# Antibody Fv variants against small ribosomal subunit protein bS16

Target sequence: MVKLRLKRFGRRNRSHYRITAVDGRRPRDSRVLEELGWYDPRAKTADQQVSLNRERIEHWLSVGAQPSDTLRNLLVRHGIVVRNK

Starting Fv: VH: QITLKESGPTLVKPTQTLTLTCTFSGFSDSNSWIIDSWIRQPPGKALEWLASIYLNDDKDYNPSLKSRLTVTKDTSKNQVVLTMTNMDPVDTATYYCARDKFSSFAYWGQGTLVTVSS VL: DIQMTQSPSSLSTSVGDRVTITCRASQDIDDDLAWYQQKPGKAPKLLIYDAQNLQSGVASRFSGSGSGTDFTFTISSLQPEDVATYFCQQSGDDPYTFGQGTKLEIK

A model of the two together, with the target as the first chain:
Amino acid sequence: MVKLRLKRFGRRNRSHYRITAVDGRRPRDSRVLEELGWYDPRAKTADQQVSLNRERIEHWLSVGAQPSDTLRNLLVRHGIVVRNK
Amino acid sequence: QITLKESGPTLVKPTQTLTLTCTFSGFSDSNSWIIDSWIRQPPGKALEWLASIYLNDDKDYNPSLKSRLTVTKDTSKNQVVLTMTNMDPVDTATYYCARDKFSSFAYWGQGTLVTVSS
Amino acid sequence: DIQMTQSPSSLSTSVGDRVTITCRASQDIDDDLAWYQQKPGKAPKLLIYDAQNLQSGVASRFSGSGSGTDFTFTISSLQPEDVATYFCQQSGDDPYTFGQGTKLEIK
């Protein structure tokens, strides 16, 4: 039902991403429930590359929210446990 | 309840530099990605995006105007500042600041008309 | 630059009528399209984001659809307060660009 996603923004050559919890029950009603952070894949330093609201992300995961594959990999790299169930 | 308010001169002479300030009221979410933009609208014409400044201080400028534009921010004052050099009568427009929400401009100031004439 | 072409440029209809406005992007912008309403002397108001999502506080008679290059904005039943200029905006690539607008009037 709730999904955790990366939403791309910025220009084609310089993509930035927002990390969001969305209501995925209906495609037409994929409303953003909460902004959970951001990801800049080309930032020059690690502290400028990602911001994660760990407490809120872990909350959504705990109630069964499913991250996209790309986001799952990002979360795991930053020490957030993502369980399959 | 985010509000935006543009401030700056309403009359500028050709060749002068325009400085506009946008002041944000409300709050910022610590994990929200912030994009603040300047957009202008000449009388009777389409909107034209000028510049954006990102939370991480990255900046994007309209390539057609890039050499004349500077955007900066002061997060302690909740302000974003646009500087535009070498003003010309064709730059007469209403200037807006706006804040992005998911690739769209959800929050706008009321705009300030800047007239460029002798 | 991505050009945004709106149709029609102006439209005059009656209260209660269905209004349809289209916007075409010169290249594929996925769903990175917004629709705005602007009344004279006022700032634009965001109605639709990501092509189909209704902005909070916007009346349900407004809707959007489309993806890629062809997009449609609809007012299901025109109200007197809907007299305004409507325009699209793409955010698929910089510079962000806006349609020239559709002026909507009531007969």

The site on bS16 combined a basic stretch (Lys7, Arg8, Arg11, Arg12, Arg14, Arg18) with an aromatic patch (Phe9, His16, Trp38). Aspartates from both antibody chains met the basic residues, while heavy-chain loops covered the aromatics.

All structures were computed, and each outcome reflects a model's assessment of the interface rather than a measurement. Antibody residues are labelled heavy-chain or light-chain and numbered sequentially along each chain; unlabelled residues belong to the target. Each variant was built on and compared with the reference, the best design up to that point.

## 1. Heavy-chain S32G + light-chain D32G

Heavy-chain Ser32 grazed Glu35, and light-chain Asp32 formed salt bridges with Lys7 and Arg8. The pair was predicted to be deleterious and was dropped. The variant could not be placed confidently on the target. Lost charge pairing or looser loops may have been responsible, but neither change was tested alone.

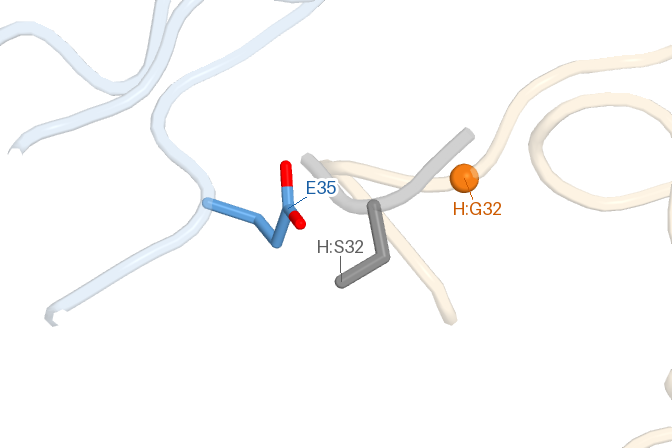
Heavy-chain S32G beside Glu35, with the old side chain gray, the new residue orange and the target blue. These views use one predicted model apiece and draw its polar contacts as dashes; a bond that most other predictions lack is treated as absent in the text.

## 2. Heavy-chain F102L + light-chain D32W

Heavy-chain Phe102 lay against Arg18, Val32 and Glu35, while light-chain Asp32 paired with Lys7 and Arg8. This variant underperformed in silico and was set aside. No reliable binding geometry emerged, so reduced packing, lost charge and added bulk all remained possible causes.

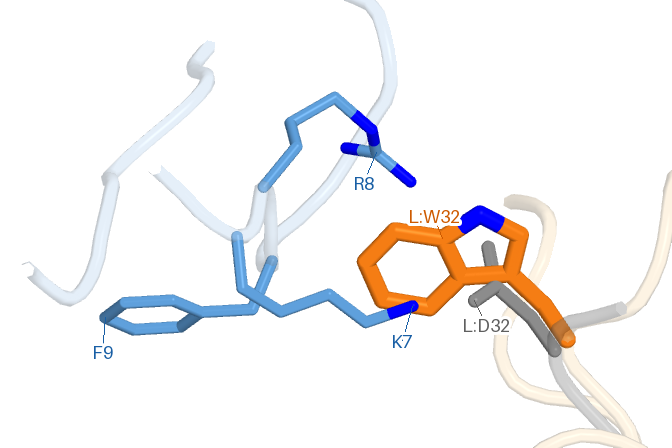
Light-chain D32W laid onto the reference pose, with Lys7, Arg8 and Phe9.

## 3. Heavy-chain N31A

Heavy-chain Asn31 made only glancing contact with Trp38, Ser51 and Asn53. The predicted effect was negative, and the reference stood. The modelled complex was uncertain, and such faint original contacts did not explain the result.

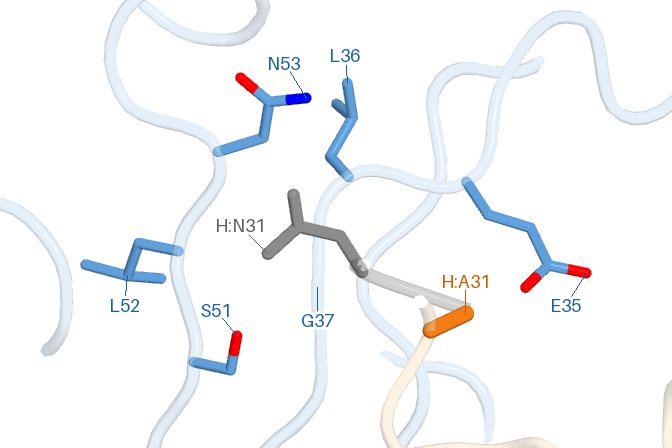
Heavy-chain N31A laid onto the reference pose, near target residues including Glu35, Ser51 and Asn53.

## 4. Light-chain D32E

Light-chain Asp32 bridged to Lys7 and Arg8. Lengthening it was predicted to be neutral, so aspartate stayed. Glutamate kept only the Arg8 salt bridge, while heavy-chain Phe102 reached Phe9 and the light-chain Gly92 backbone hydrogen-bonded to Arg12. Either acid apparently suited this basic surface.

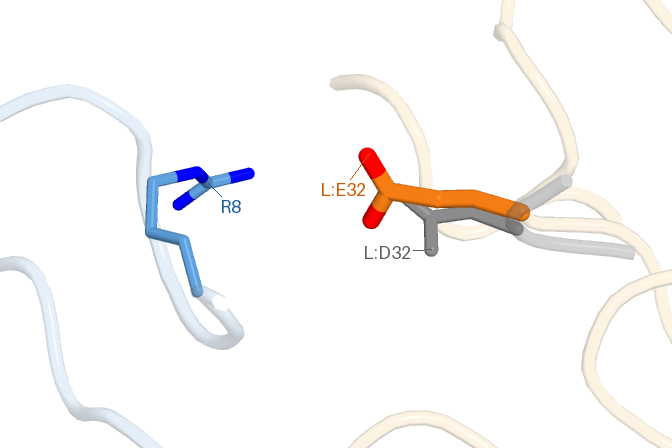
Light-chain D32E beside Arg8, with the reference antibody laid onto the new pose.

## 5. Heavy-chain N56S

Heavy-chain Asn56 hydrogen-bonded to Asp40. The change was expected to enhance affinity, and the variant became the reference. Serine only brushed Arg14, Asp40 and Gln48. Elsewhere, light-chain Asn53 gained packing against Val32 and a hydrogen bond to its backbone, although light-chain Asp50 neared the similarly charged Glu35. The smaller side chain may have let the Fv settle differently.

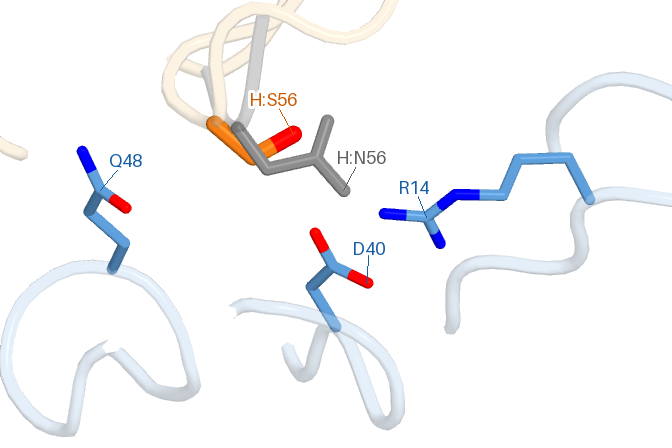
Heavy-chain N56S with Arg14, Asp40 and Gln48, the earlier antibody laid onto the new pose.

## 6. Heavy-chain S56R + light-chain D50W

Heavy-chain Ser56 skimmed Arg14, Asp40 and Gln48. Light-chain Asp50 rested against Lys7, paired with Arg18 and sat near Glu35. The predicted effect was strongly negative, and both changes were discarded. No dependable pose was found. Arginine might have been repelled by Arg14, or either large residue might have crowded the interface.

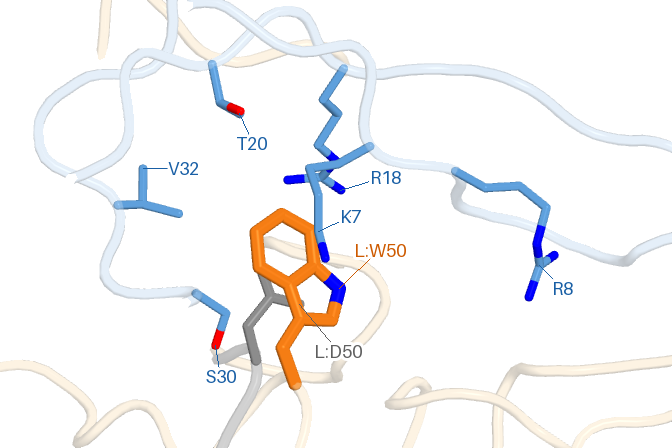
Light-chain D50W among Lys7, Arg8, Arg18, Thr20, Ser30 and Val32.

## 7. Heavy-chain I34Y

Heavy-chain Ile34 packed against Phe9 and Trp38. The variant underperformed by a wide margin in silico, so isoleucine remained. Tyrosine made no lasting target contact. Its ring may have been a poor fit for a position holding a compact, branched side chain, disturbing the loop.

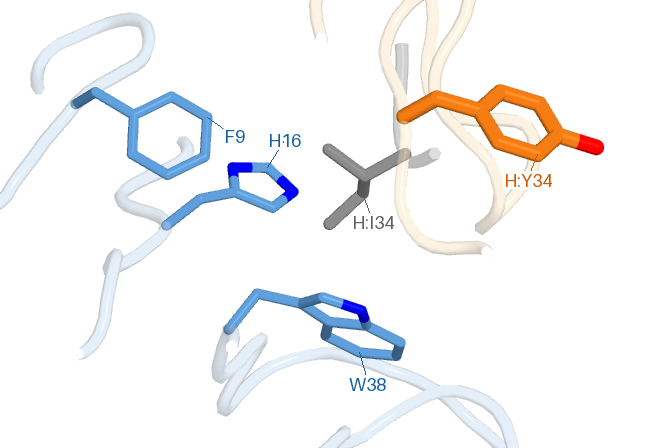
Heavy-chain I34Y with Phe9, His16 and Trp38.

## 8. Heavy-chain N31A + light-chain D94T

In this reference, the heavy-chain Asn31 backbone hydrogen-bonded to Trp38, and light-chain Asp94 scarcely reached Arg11. Together the changes were predicted to be beneficial, and both were carried forward.

Alanine kept the backbone bond, and threonine packed against Arg11. Heavy-chain Asp58 gained a salt bridge to Arg11, and hydrogen bonds formed from heavy-chain Ser56 to Asp40 and from the light-chain Gly92 backbone to Arg8. Heavy-chain N31A alone had underperformed in variant 3, but on a different background, so neither change could be given the credit.

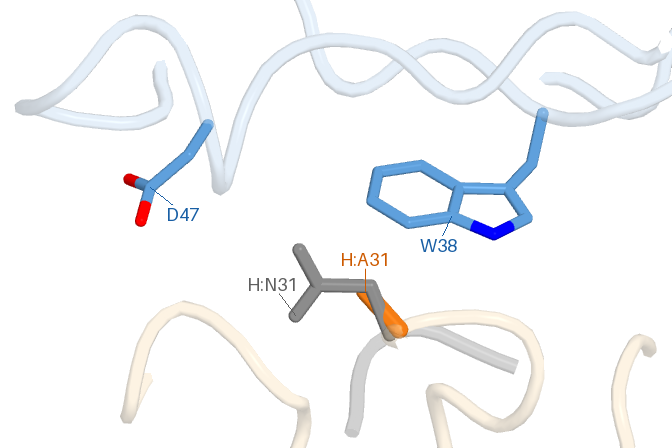
Heavy-chain N31A with Trp38 and Asp47.

## 9. Light-chain G92D

Light-chain Gly92 hydrogen-bonded to Arg8 through its backbone. Predicted affinity was essentially unchanged, and glycine was retained. Aspartate preserved that bond and added salt bridges to Arg8 and Arg12. The cost of stripping water from these charges may have offset their attraction.

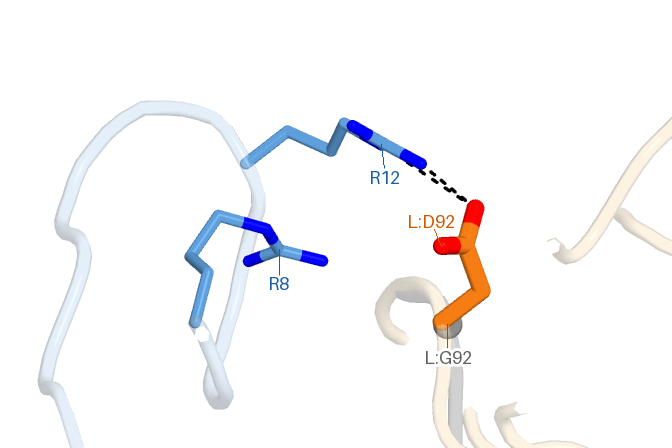
Light-chain G92D with Arg8 and Arg12.

## 10. Heavy-chain W33Y

Heavy-chain Trp33 had no consistent contact with the target. The variant outperformed the reference in silico and replaced it. Tyrosine packed against Phe9, His16 and Trp38, suggesting that the smaller ring fitted the aromatic patch better.

Light-chain Gln52 also gained hydrogen bonds to the backbone of Asp29 and Ser30. Meanwhile, heavy-chain Ala31 lost its bond to Trp38, and heavy-chain Ile34 lost its packing against Phe9 and Trp38.

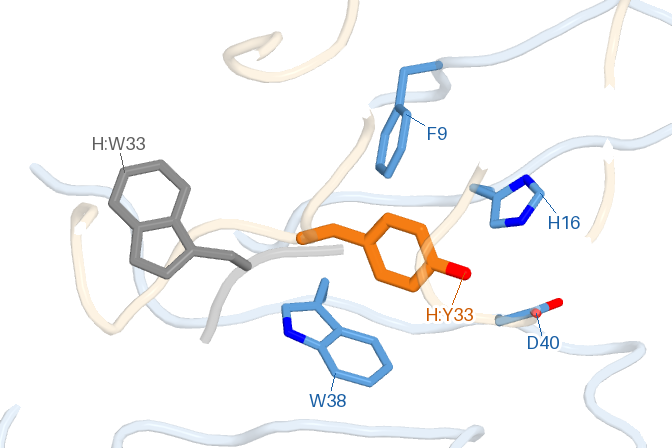
Heavy-chain W33Y with Phe9, His16, Trp38 and Asp40.

## 11. Light-chain D50Y

Light-chain Asp50 touched Lys7 and formed a salt bridge with Arg18, close to the negative charge of Glu35. The change was predicted to be neutral and was not kept. Tyrosine lay against Lys7 and Val32, while heavy-chain Asp100 paired with Arg18. That replacement bridge and relief from repulsion may have balanced the losses, which included heavy-chain Phe102 packing against Phe9.

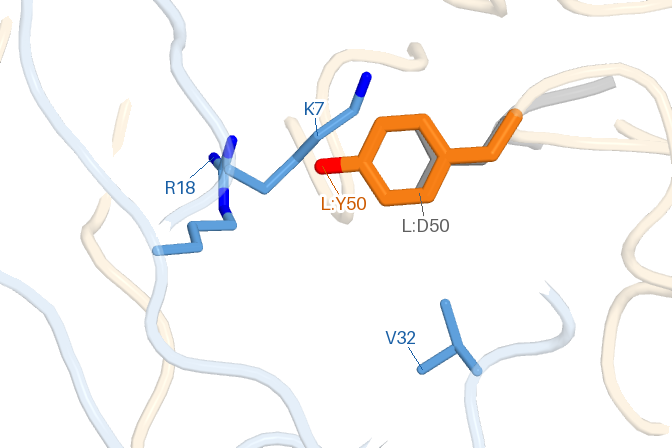
Light-chain D50Y with Lys7, Arg18 and Val32.

## 12. Heavy-chain S103T + light-chain T94Y

Heavy-chain Ser103 lightly touched Phe9 and Gly10, and light-chain Thr94 leaned on Arg11. The combination was expected to reduce affinity and was dropped. The new threonine packed against Phe9 and the tyrosine against Arg11. However, light-chain Gly92 lost its bond to Arg8, and light-chain Asp93 lost its packing and hydrogen bond with Arg12. Tyrosine may have displaced that loop, though its effect was not isolated.

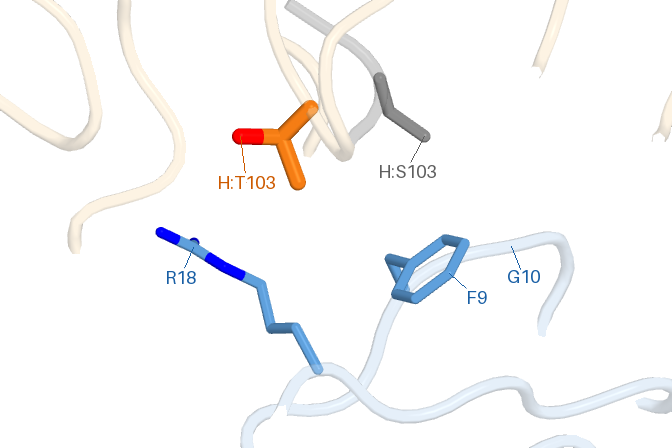
Heavy-chain S103T with Phe9, Gly10 and Arg18.

## 13. Heavy-chain F102K

Heavy-chain Phe102 packed against Phe9, Arg18 and Glu35. Lysine was predicted to be deleterious, leaving the reference in place. It made only marginal contact with Arg18 and Glu35. A flexible, positive side chain probably could not replace a flat ring beside an arginine.

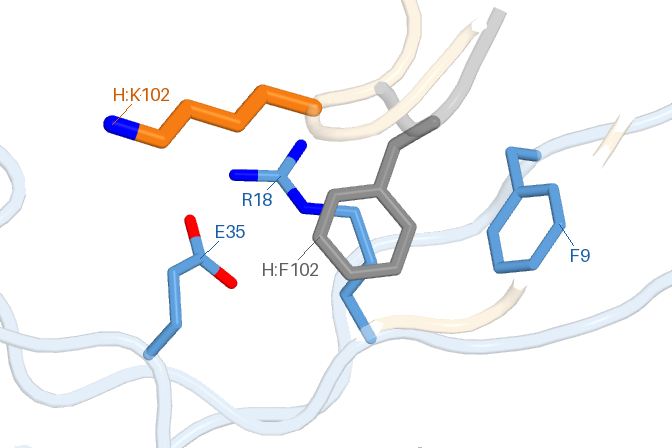
Heavy-chain F102K with Phe9, Arg18 and Glu35.

## 14. Light-chain D50E + light-chain N53W

Light-chain Asp50 contacted Lys7 and Arg18 near Glu35, while light-chain Asn53 packed against Val32 and bonded to its backbone. The predicted effect was negative, and neither change was retained. Glutamate only grazed Lys7 and Val32, and tryptophan lay against Ser30 and Arg31. The Val32 hydrogen bond disappeared, as did the one from light-chain Gln52 to Ser30. These losses may have outweighed new heavy-chain contacts with Arg18, Val32 and Glu35.

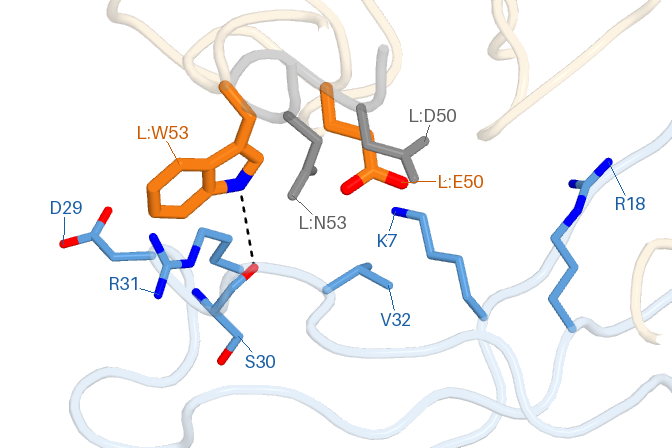
Light-chain D50E + N53W with Lys7, Arg18 and Asp29 through Val32.

## 15. Light-chain Y49E

Light-chain Tyr49, a framework residue, just reached Arg18. The variant underperformed in silico and was discarded. Glutamate sat near Glu35, light-chain Gln52 lost its bond to Ser30, and light-chain Asn53 released Val32. Repulsion between the acids plausibly shifted the adjoining loop.

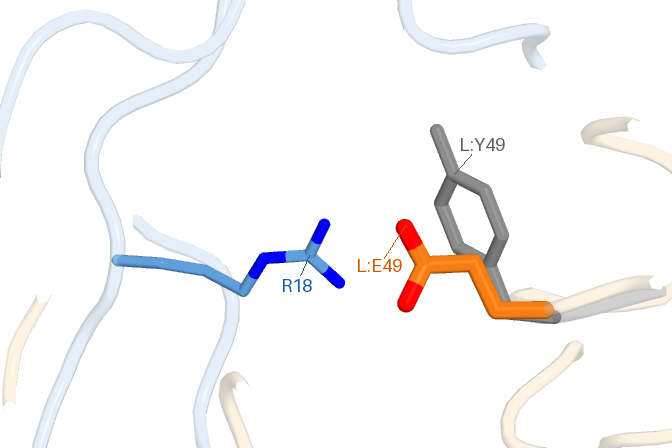
Light-chain Y49E beside Arg18.

## 16. Light-chain G92Y

The light-chain Gly92 backbone bonded to Arg8. Little change in affinity was predicted, and the reference stood. Tyrosine kept that bond and added packing and hydrogen bonds with Arg12. As with aspartate, extra contacts brought no predicted gain, suggesting that the side chain mattered little here.

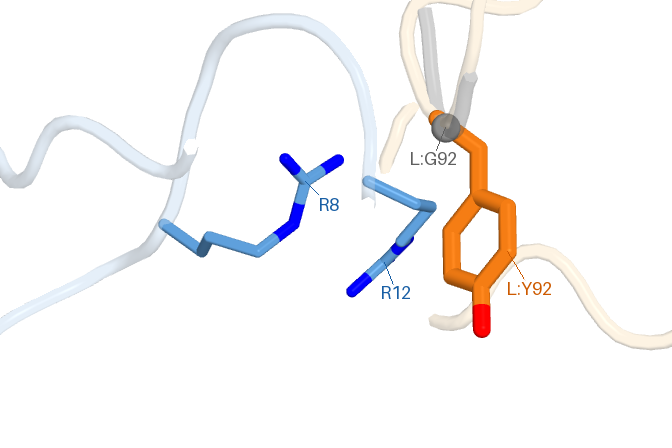
Light-chain G92Y with Arg8 and Arg12.

## Final design

Variant 10 was the best overall and far outperformed the start in silico, although confidence in its modelled interface was only moderate. It carried heavy-chain N31A + W33Y + N56S and light-chain D94T.

Final Fv: VH: QITLKESGPTLVKPTQTLTLTCTFSGFSDSASYIIDSWIRQPPGKALEWLASIYLSDDKDYNPSLKSRLTVTKDTSKNQVVLTMTNMDPVDTATYYCARDKFSSFAYWGQGTLVTVSS VL: DIQMTQSPSSLSTSVGDRVTITCRASQDIDDDLAWYQQKPGKAPKLLIYDAQNLQSGVASRFSGSGSGTDFTFTISSLQPEDVATYFCQQSGDTPYTFGQGTKLEIK

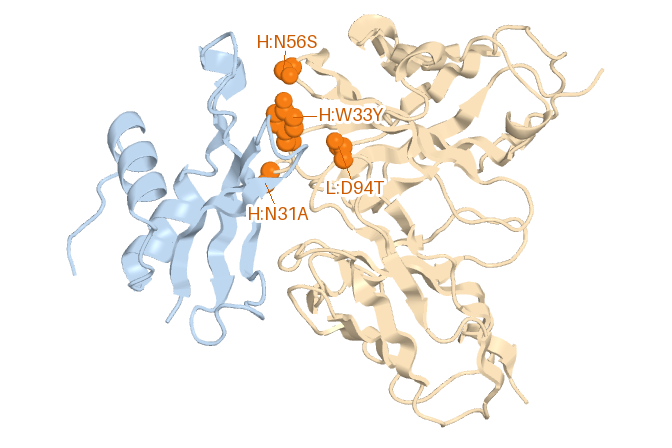
The final complex, with the target pale blue, the antibody pale orange and side chains that differ from the start as orange spheres.

## What the predictions favored

At the aromatic patch, the predictions favored tyrosine over tryptophan at heavy-chain 33, alongside hydrophobic packing from heavy-chain Ile35, Tyr54 and Leu55. They also preferred a phenylalanine ring to lysine at heavy-chain 102, and a small serine to asparagine at heavy-chain 56.

Along the basic stretch, the favored design used acids: heavy-chain Asp58 and Asp60 for Arg14 and Arg11, light-chain Asp31 and Asp32 for Lys7, and light-chain Asp93 for Arg12. Light-chain Thr94 added compact packing against Arg11, while the amides of light-chain Gln52 and Asn53 held the target backbone at Asp29, Ser30 and Val32. Light-chain 32 tolerated glutamate, light-chain 50 tyrosine, and light-chain 92 aspartate or tyrosine, all without predicted gain.

The predictions disfavored tyrosine at heavy-chain 34 and glutamate at light-chain 49, where this largely basic site presented the acidic Glu35. Paired changes argued, less certainly, against removing the acid at light-chain 32 and against bulky residues at heavy-chain 56 or light-chain 53 and 94.